The target is a stress-response A/B barrel domain-containing protein from Clostridiaceae, and the sequence used may represent one domain of it: MYTHVVLFRVKDPKDASTVAEVLRSMEGQIPELQGLEVGLNDISSQRNYDVVLITRFLSKEEMQRYQVSAYHQEQVLQRIRPLIAMSAAGDFPSA

The site spanned a helical stretch and neighbouring strands and loops. The starting binder was an antibody Fv: VH: QVQLQQWGAGLLKPSETLSLTCGVYGESVSSSDWSWVRQPPGKRLEWIGEILHTGFTWYHPSLKSRVTISLDMSKNQFSLNLTSVTAADTAVYFCARVSEDQGFTLGPWGQGTLVTVSS VL: DIQMTQSPSFVSASVGDRVTITCRASQGISFVLAWYQQKPGKAPKLVIYAASNLQSGVPSRFSGSGSGTEFTLTISSLQPEDFATYYCQHDYDHASFGQGTKLEIK

Modelled complex:
């Protein structure tokens, strides 16, 4: 398995739920996507991000195919990018 | 110690296509997002656009119809094409790496290329 | 488009002086603002990101603050190498830069 995690900080706090909804819309739309979890931040801290994306794949190669897929680019990135102030990612092999 | 080196023709006639290339050293071009920015003589920096490591592109609305940014994985480079140039496109052009974890900041930068469009 | 206006456009100051430069956005841009230093004939260099974070390798005499529509860059004690043009940059709808503040030796 392979896990891709992204942390998002939004420009306007009210848009965190919109970002989460767009990310959750990937469920069932991208064949390579084996697991999908989207969380809204629940702890007020300067170091915390606003939205957490956890995605799981059979392999690193399948994660890379997910990233360039039409749904991910056209239905997700295009819609959330204007709402995002900053982001960070982690990618690792997992059980 | 990522370094960017850029090249391309610096003198164009109106209606020609501006074409610049940025070579990436110390990092794979597929490992980051990349941007082109220009600075007309004596004026502010103007963002042109960016290309994500996935190949997705964002362009300034005023340039979107004329601009293309591309990745070349085999040469570890990215490029800028700007069609139908006019004297208004005269500027120093810079390539830069994008850091999304700093708020989509730019750096390191290429050395800059002066592009002059004759009138 | 969100317009970025810097003030002053021009600062004449001496080594050792404290200088504050302001960047104002035409509408709120949250905290995501960067400051760049540019010397003649050179590419810009990142100084501050996310309004107040010091870029690695930048001297601690540089600091940034602000949020929403008004942001400041402060240099607490000018050094000879600090004379340059300074630009603010946001990424609210797309990357956009202020018109610059030229800091010259008095």
């Amino acid at each position: 398995m392979y896990t891709h995690v992204v942390l998002f900080r939004v420009k306007d706090p009210k848009d965190a739920s919109t970002v989460a909804e767009v990310l959750r819309s990937m469920e069932g739309q991208i064949p390579e996507l084996q697991g999908l979890e989207v969380g809204l931040n629940d702890i007020s801290s300067q170091r915390n991000y606003d939205v957490v994306l956890i995605t799981r794949f059979l392999s690193k190669e399948e994660m890379q195919r997910y990233q360039v897929s039409a749904y991910h680019q056209e239905q997700v990135l295009q819609r959330i990018r204007p709402l995002i102030a900053m982001s960070a990612a982690g990618d690792f092999p997992s059980a | 110690q990522v370094q960017l080196q850029q090249w391309g023709a610096g003198l164009l006639k109106p209606s020609e296509t501006l074409s610049l290339t940025c070579g990436v050293y110390g990092e794979s071009v597929s490992s980051s997002d990349w941007s082109w920015v220009r600075q007309p003589p004596g004026k502010r920096l103007e963002w042109i656009g960016e290309i994500l490591h996935t190949g997705f592109t964002w362009y300034h609305p005023s340039l979107k119809s004329r601009v293309t940014i591309s990745l070349d994985m085999s040469k570890n480079q990215f490029s800028l094409n700007l069609t139908s140039v006019t004297a208004a496109d005269t500027a120093v052009y810079f390539c830069a790496r994008v850091s999304e974890d700093q708020g989509f900041t730019l750096g390191p930068w290429g050395q800059g290329t002066l592009v002059t469009v004759s009138s | 488009d969100i317009q970025m206006t810097q003030s002053p456009s021009f600062v004449s100051a001496s080594v050792g002086d404290r200088v504050t430069i302001t960047c104002r956005a035409s509408q709120g841009i949250s905290f995501v603002l960067a400051w760049y230093q540019q010397k003649p004939g050179k590419a810009p260099k990142l100084v501050i990101y996310a309004a107040s974070n010091l870029q690695s390798g930048v001297p601690s005499r540089f600091s940034g603050s602000g949020s929403g529509t008004e942001f400041t860059l402060t240099i607490s004690s000018l050094q000879p190498e600090d004379f340059a043009t300074y630009y603010c940059q946001h990424d609210y709808d797309h990357a956009s830069f202020g018109q610059g503040t030229k800091l010259e030796i008095k």

All structures here were computed, and each outcome is a predicted shift in binding, with nothing measured. Heavy-chain and light-chain residues carry the prefixes H: and L:, target residues carry none, and numbering is sequential along each chain. At the start, CDR-H2 met the helical residues Q67, Q73, Q78 and R81, while CDR-H3 reached R81, I84, A85 and S87. The light chain touched R9, K11, R81, A85 and M86.

The first variant was H:V29I + L:F31Y. In CDR-H1, H:V29 had no steady target contact, while L:F31 in CDR-L1 packed against R9, A85 and M86. The modelled interaction was essentially unchanged, and the starting design was kept. H:I29 stayed off the target and L:Y31 touched only M86, suggesting that the lost ring contacts contributed little.

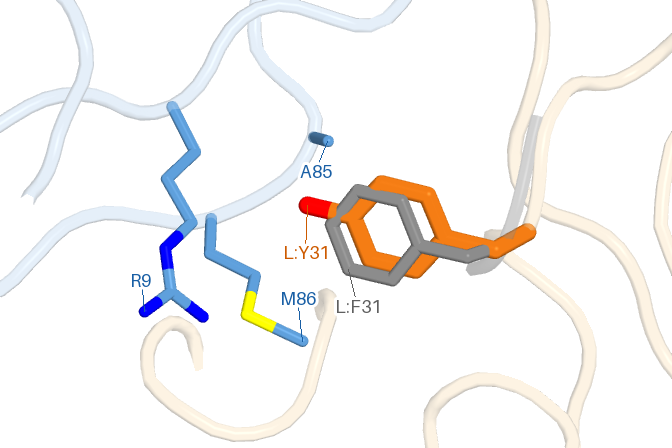
L:F31Y beside R9, A85 and M86, with the old side chain in gray, the new one in orange and target residues in blue. The close-ups each come from a single predicted structure, whose polar contacts are dashed; the text follows the consensus of the predictions, so the two can differ.

H:W58F + H:E100K altered a CDR-H2 tryptophan lying against R81 and a CDR-H3 glutamate that touched S87 and shared a backbone hydrogen bond with it. The modelled interaction got stronger, making this the best design so far. H:F58 reached L77 and Q78 as well as R81, and H:K100 kept the backbone bond but not the packing, while H:T54 lost touch with Q67. The smaller ring may have fitted the helix better, although the two changes were not separated.

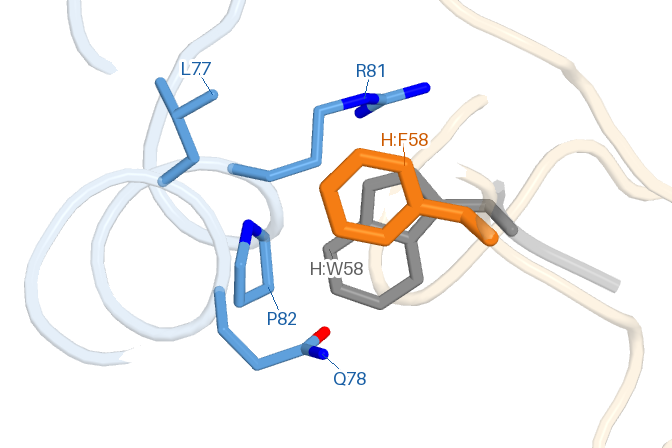
H:W58F with L77, Q78, R81 and P82.

In L:S30D + L:Y92R, both original residues hydrogen-bonded to K11: the serine, which also packed against it, to its backbone, and the CDR-L3 tyrosine through its own backbone. This pair weakened the modelled interaction and was dropped. L:D30 formed a salt bridge with R9, but both bonds to K11 disappeared and L:R92 lay against R81. Those losses and the repulsion between arginines probably outweighed the new bridge.

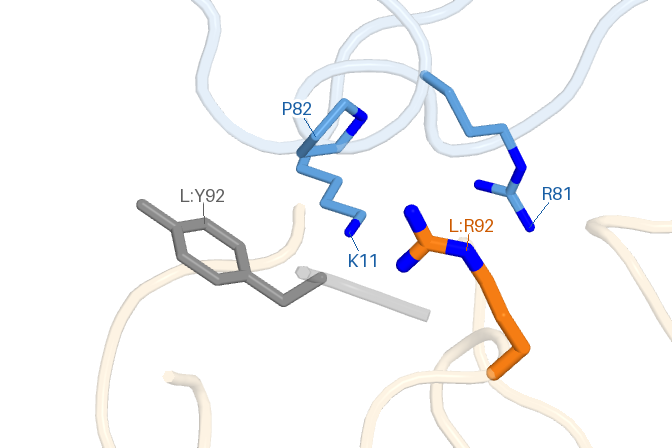
L:Y92R with K11, R81 and P82.

L:I29S replaced a CDR-L1 isoleucine that had no steady contact with the target. The modelled interaction became much weaker, and the change was not kept. No reliable pose emerged, so contacts could not explain the result. An indirect effect on the shape of the loop was possible.

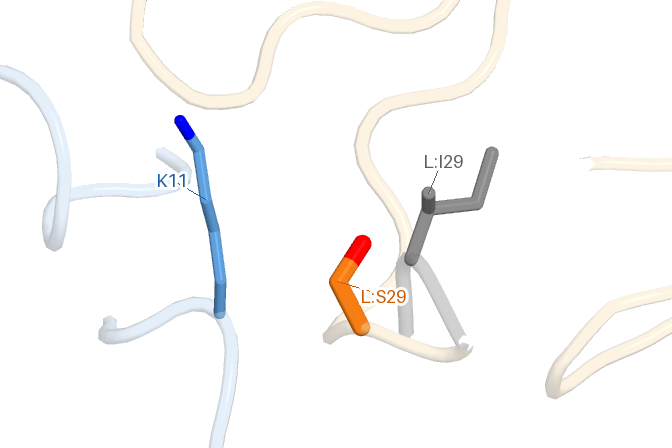
L:I29S near K11.

Next came H:F56L + H:G103P + L:F31L. H:F56 in CDR-H2 rested on Q73 and Q78, H:G103 in CDR-H3 grazed A85 and M86, and L:F31 lay against R9 and M86. A much weaker modelled interaction ruled this variant out. Its placement on the target was uncertain. Proline could have restricted the CDR-H3 backbone, but the loss could not be assigned to one change.

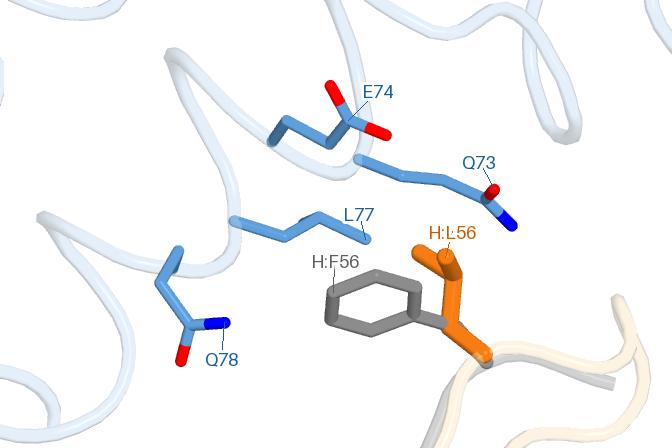
H:F56L with Q73, E74, L77 and Q78.

H:F56Q + H:F58I + H:K100M replaced the two rings that together covered Q73, L77, Q78 and R81, along with the lysine whose backbone bonded to S87. The modelled interaction weakened sharply, and the variant was discarded. Again no dependable pose was found. A polar glutamine and a branched isoleucine may together have covered the helix poorly.

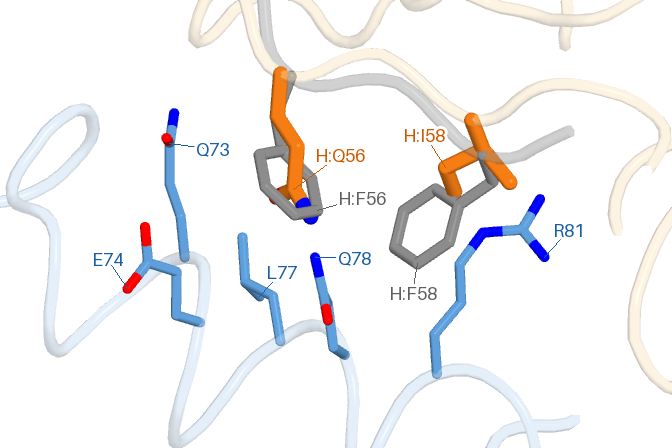
H:F56Q and H:F58I with Q73, E74, L77, Q78 and R81.

H:F58Y + H:D101Q added a hydroxyl to the ring contacting L77, Q78 and R81, and replaced a CDR-H3 aspartate that shared a backbone hydrogen bond with S87. The modelled interaction was weaker, so the best design so far stood. H:Y58 retained only R81, and H:Q101 merely brushed M86 and S87. Either the reduced packing or the missing bond could have been responsible.

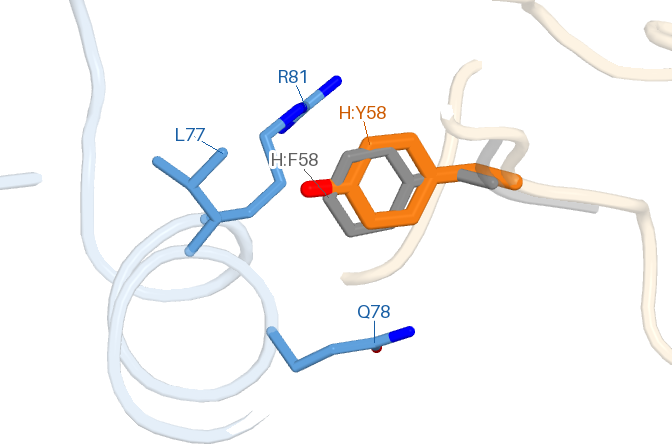
H:F58Y with L77, Q78 and R81.

H:F56L was then tested alone, replacing the ring on Q73 and Q78. It strengthened the modelled interaction and was carried forward. Leucine kept both contacts, added L77 and formed a hydrogen bond from its backbone to Q73. Elsewhere, H:T54 exchanged a contact with V68 for one with Q67, and L:S30 lost its bond to K11. A smaller, still hydrophobic side chain apparently let the loop settle against the helix. The earlier loss with H:F56L therefore probably involved H:G103P, L:F31L or both.

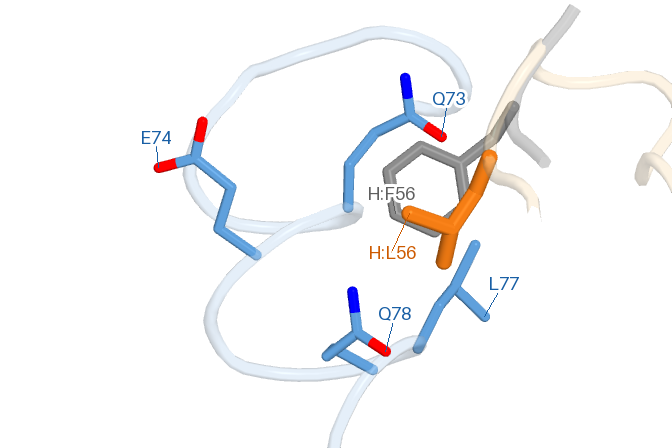
H:F56L with Q73, E74, L77 and Q78.

H:G103E + L:Y92V changed the glycine skimming A85 and M86 and the tyrosine that packed against K11 and bonded to it through its backbone. The modelled interaction got far weaker, and neither change was kept. H:E103 touched M86, whereas L:V92 lost K11 and only grazed R81. Losing the hold on K11 was a plausible cause, as was crowding where glycine had left room.

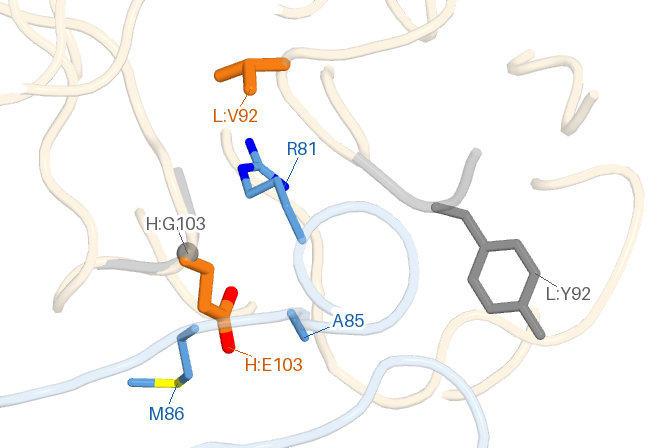
L:Y92V and H:G103E with R81, A85 and M86.

L:F31R put a positive charge in place of a ring that now contacted only R9. There was no appreciable change in the modelled interaction, and phenylalanine was retained. The arginine formed a salt bridge with the target's D50 and a hydrogen bond to the V10 backbone, but also lay against the like-charged R9. These effects may have cancelled.

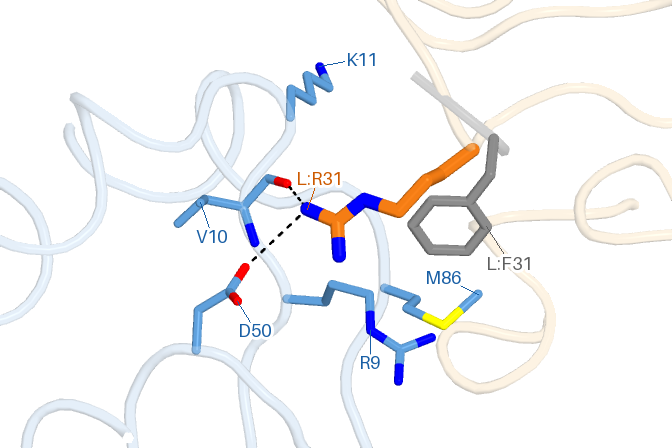
L:F31R with R9, V10, K11, D50 and M86.

H:F58S removed the ring resting on Q78 and R81. On its own, this made the modelled interaction much weaker, and it was rejected. Serine made no steady target contact, presumably because it was too short to reach the helix.

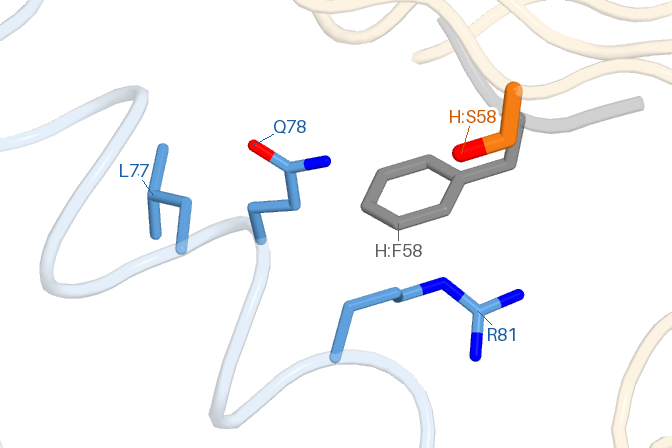
H:F58S with L77, Q78 and R81.

H:K100D + H:F104W + L:I29S combined changes in two loops. H:K100 had its backbone bond to S87, H:F104 in CDR-H3 packed against R81, I84 and A85, and L:I29 had no steady contact. The modelled interaction grew stronger, and all three were carried forward. H:D100 kept the backbone bond and added a second hydrogen bond to S87, although H:D101 lost its own. H:W104 still covered R81 and A85 and hydrogen-bonded to the I84 backbone, while L:S29 and L:V32 both came to touch K11. The new bonds may have helped, as may removing a positive charge from a binder facing a basic site. No change could be credited alone, and the effect of L:I29S evidently depended on the rest of the design.

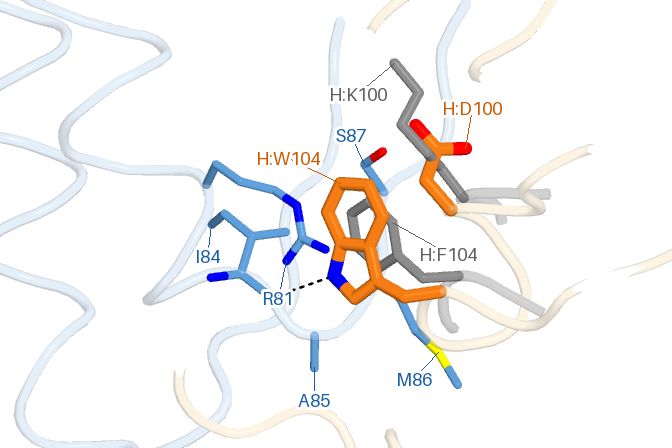
H:F104W and H:K100D with R81, I84, A85, M86 and S87.

In H:F58Y + L:Y92W + L:A95I, the original residues were the ring on Q78 and R81, the tyrosine whose backbone bonded to K11, and a CDR-L3 alanine without steady contact. The result was a weaker modelled interaction, leaving the best design so far in place. H:Y58 kept its packing and bonded to the L77 backbone, L:W92 kept its bond and packed against K11, and L:I95 stayed off the target. These added contacts did not explain the loss.

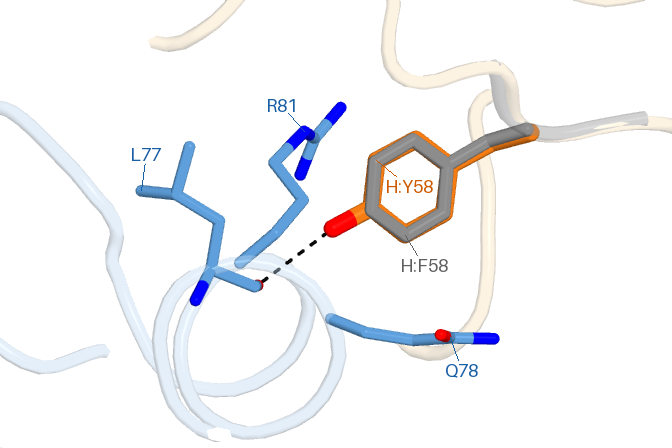
H:F58Y with L77, Q78 and R81.

H:L52M + H:F58V replaced a CDR-H2 leucine that lightly touched L77 and, again, the ring on Q78 and R81. The modelled interaction was greatly weakened, and the pair was set aside. Neither new residue held a steady contact, and H:T54 lost a hydrogen bond to Q73. Like serine, valine was probably too small for position H:58, though H:L52M may have contributed.

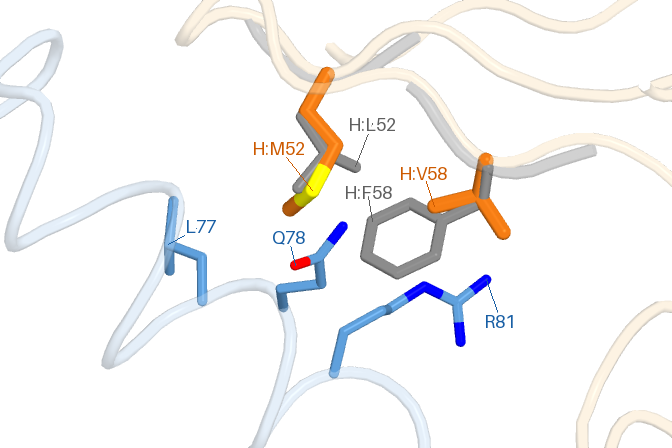
H:F58V and H:L52M with L77, Q78 and R81.

H:H53K + H:D101E + L:D91T involved a CDR-H2 histidine grazing Q67, an aspartate grazing M86 and S87, and a CDR-L3 aspartate that formed salt bridges with K11 and R81 and bonded to K11 through its backbone. This variant gave a far weaker modelled interaction and was not pursued. H:K53 made no steady contact, and H:E101 remained marginal. L:T91 kept the backbone bond but lost both salt bridges, and L:V32 no longer touched K11. Removing the acid between two basic residues was the likeliest cause, although it was not isolated.

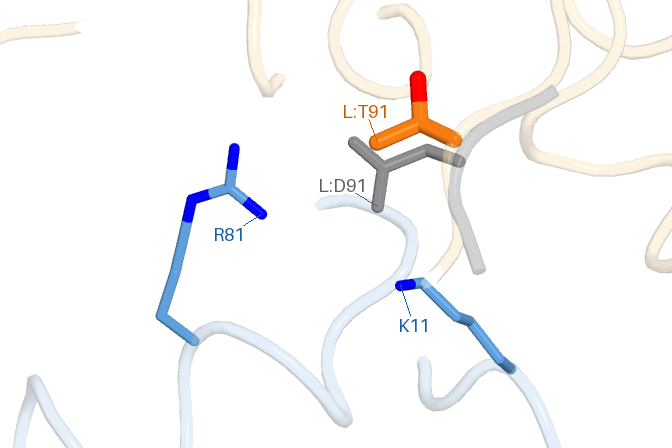
L:D91T with K11 and R81.

H:D100E + H:W104F lengthened the acid bonded twice to S87 and replaced the tryptophan that covered R81 and A85 and bonded to the I84 backbone. The modelled interaction stayed about the same, so the best design so far was retained. H:E100 kept both bonds, and H:F104 packed against R81, I84 and A85 without the hydrogen bond. L:D91 lost its backbone bond to K11. Either acid and either ring thus seemed workable, with the tryptophan's bond dispensable.

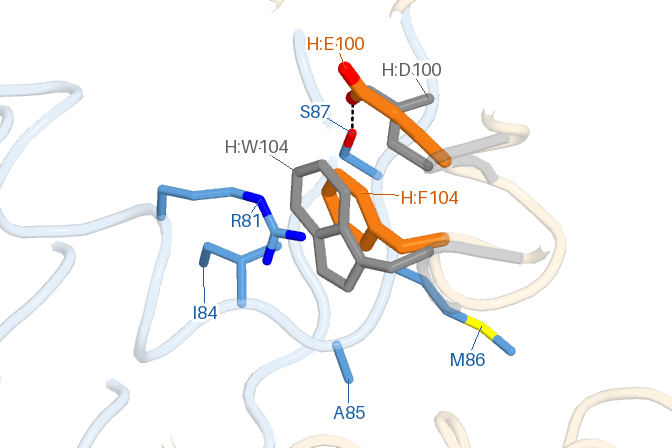
H:W104F and H:D100E with R81, I84, A85, M86 and S87.

The best design overall carried H:F56L + H:W58F + H:E100D + H:F104W + L:I29S. Its modelled interaction was much stronger than that of the starting design, and its interface was predicted with confidence. Its sequence was: VH: QVQLQQWGAGLLKPSETLSLTCGVYGESVSSSDWSWVRQPPGKRLEWIGEILHTGLTFYHPSLKSRVTISLDMSKNQFSLNLTSVTAADTAVYFCARVSDDQGWTLGPWGQGTLVTVSS VL: DIQMTQSPSFVSASVGDRVTITCRASQGSSFVLAWYQQKPGKAPKLVIYAASNLQSGVPSRFSGSGSGTEFTLTISSLQPEDFATYYCQHDYDHASFGQGTKLEIK

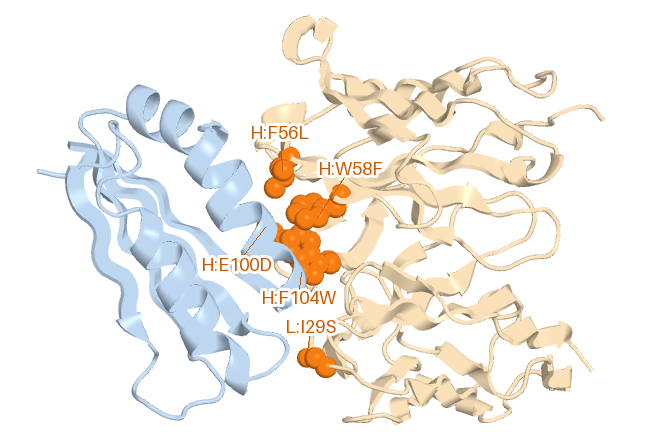
The final complex, with the target in pale blue, the binder in pale orange and side chains that differ from the start as orange spheres.

Overall, the predictions favored hydrophobic cover for the helical stretch from Q73 to R81, with leucine at H:56 and phenylalanine at H:58, beside the hydrogen bonds from H:T54 to Q73. They also favored acids facing the basic residues: L:D91 paired with K11 and R81, and H:E50, which was never varied, paired with R81. An aromatic ring at H:104 covered R81 and A85, while aspartate or glutamate at H:100 bonded to S87 through both backbone and side chain. L:31 was more tolerant, accepting tyrosine or arginine. The predictions argued against small side chains at H:58, and against L:I29S without the accompanying heavy-chain changes. Tyrosine at H:58, a positive charge beside R81, and replacement of L:D91, L:Y92 or H:G103 were also disfavored, although each was tested only alongside other changes.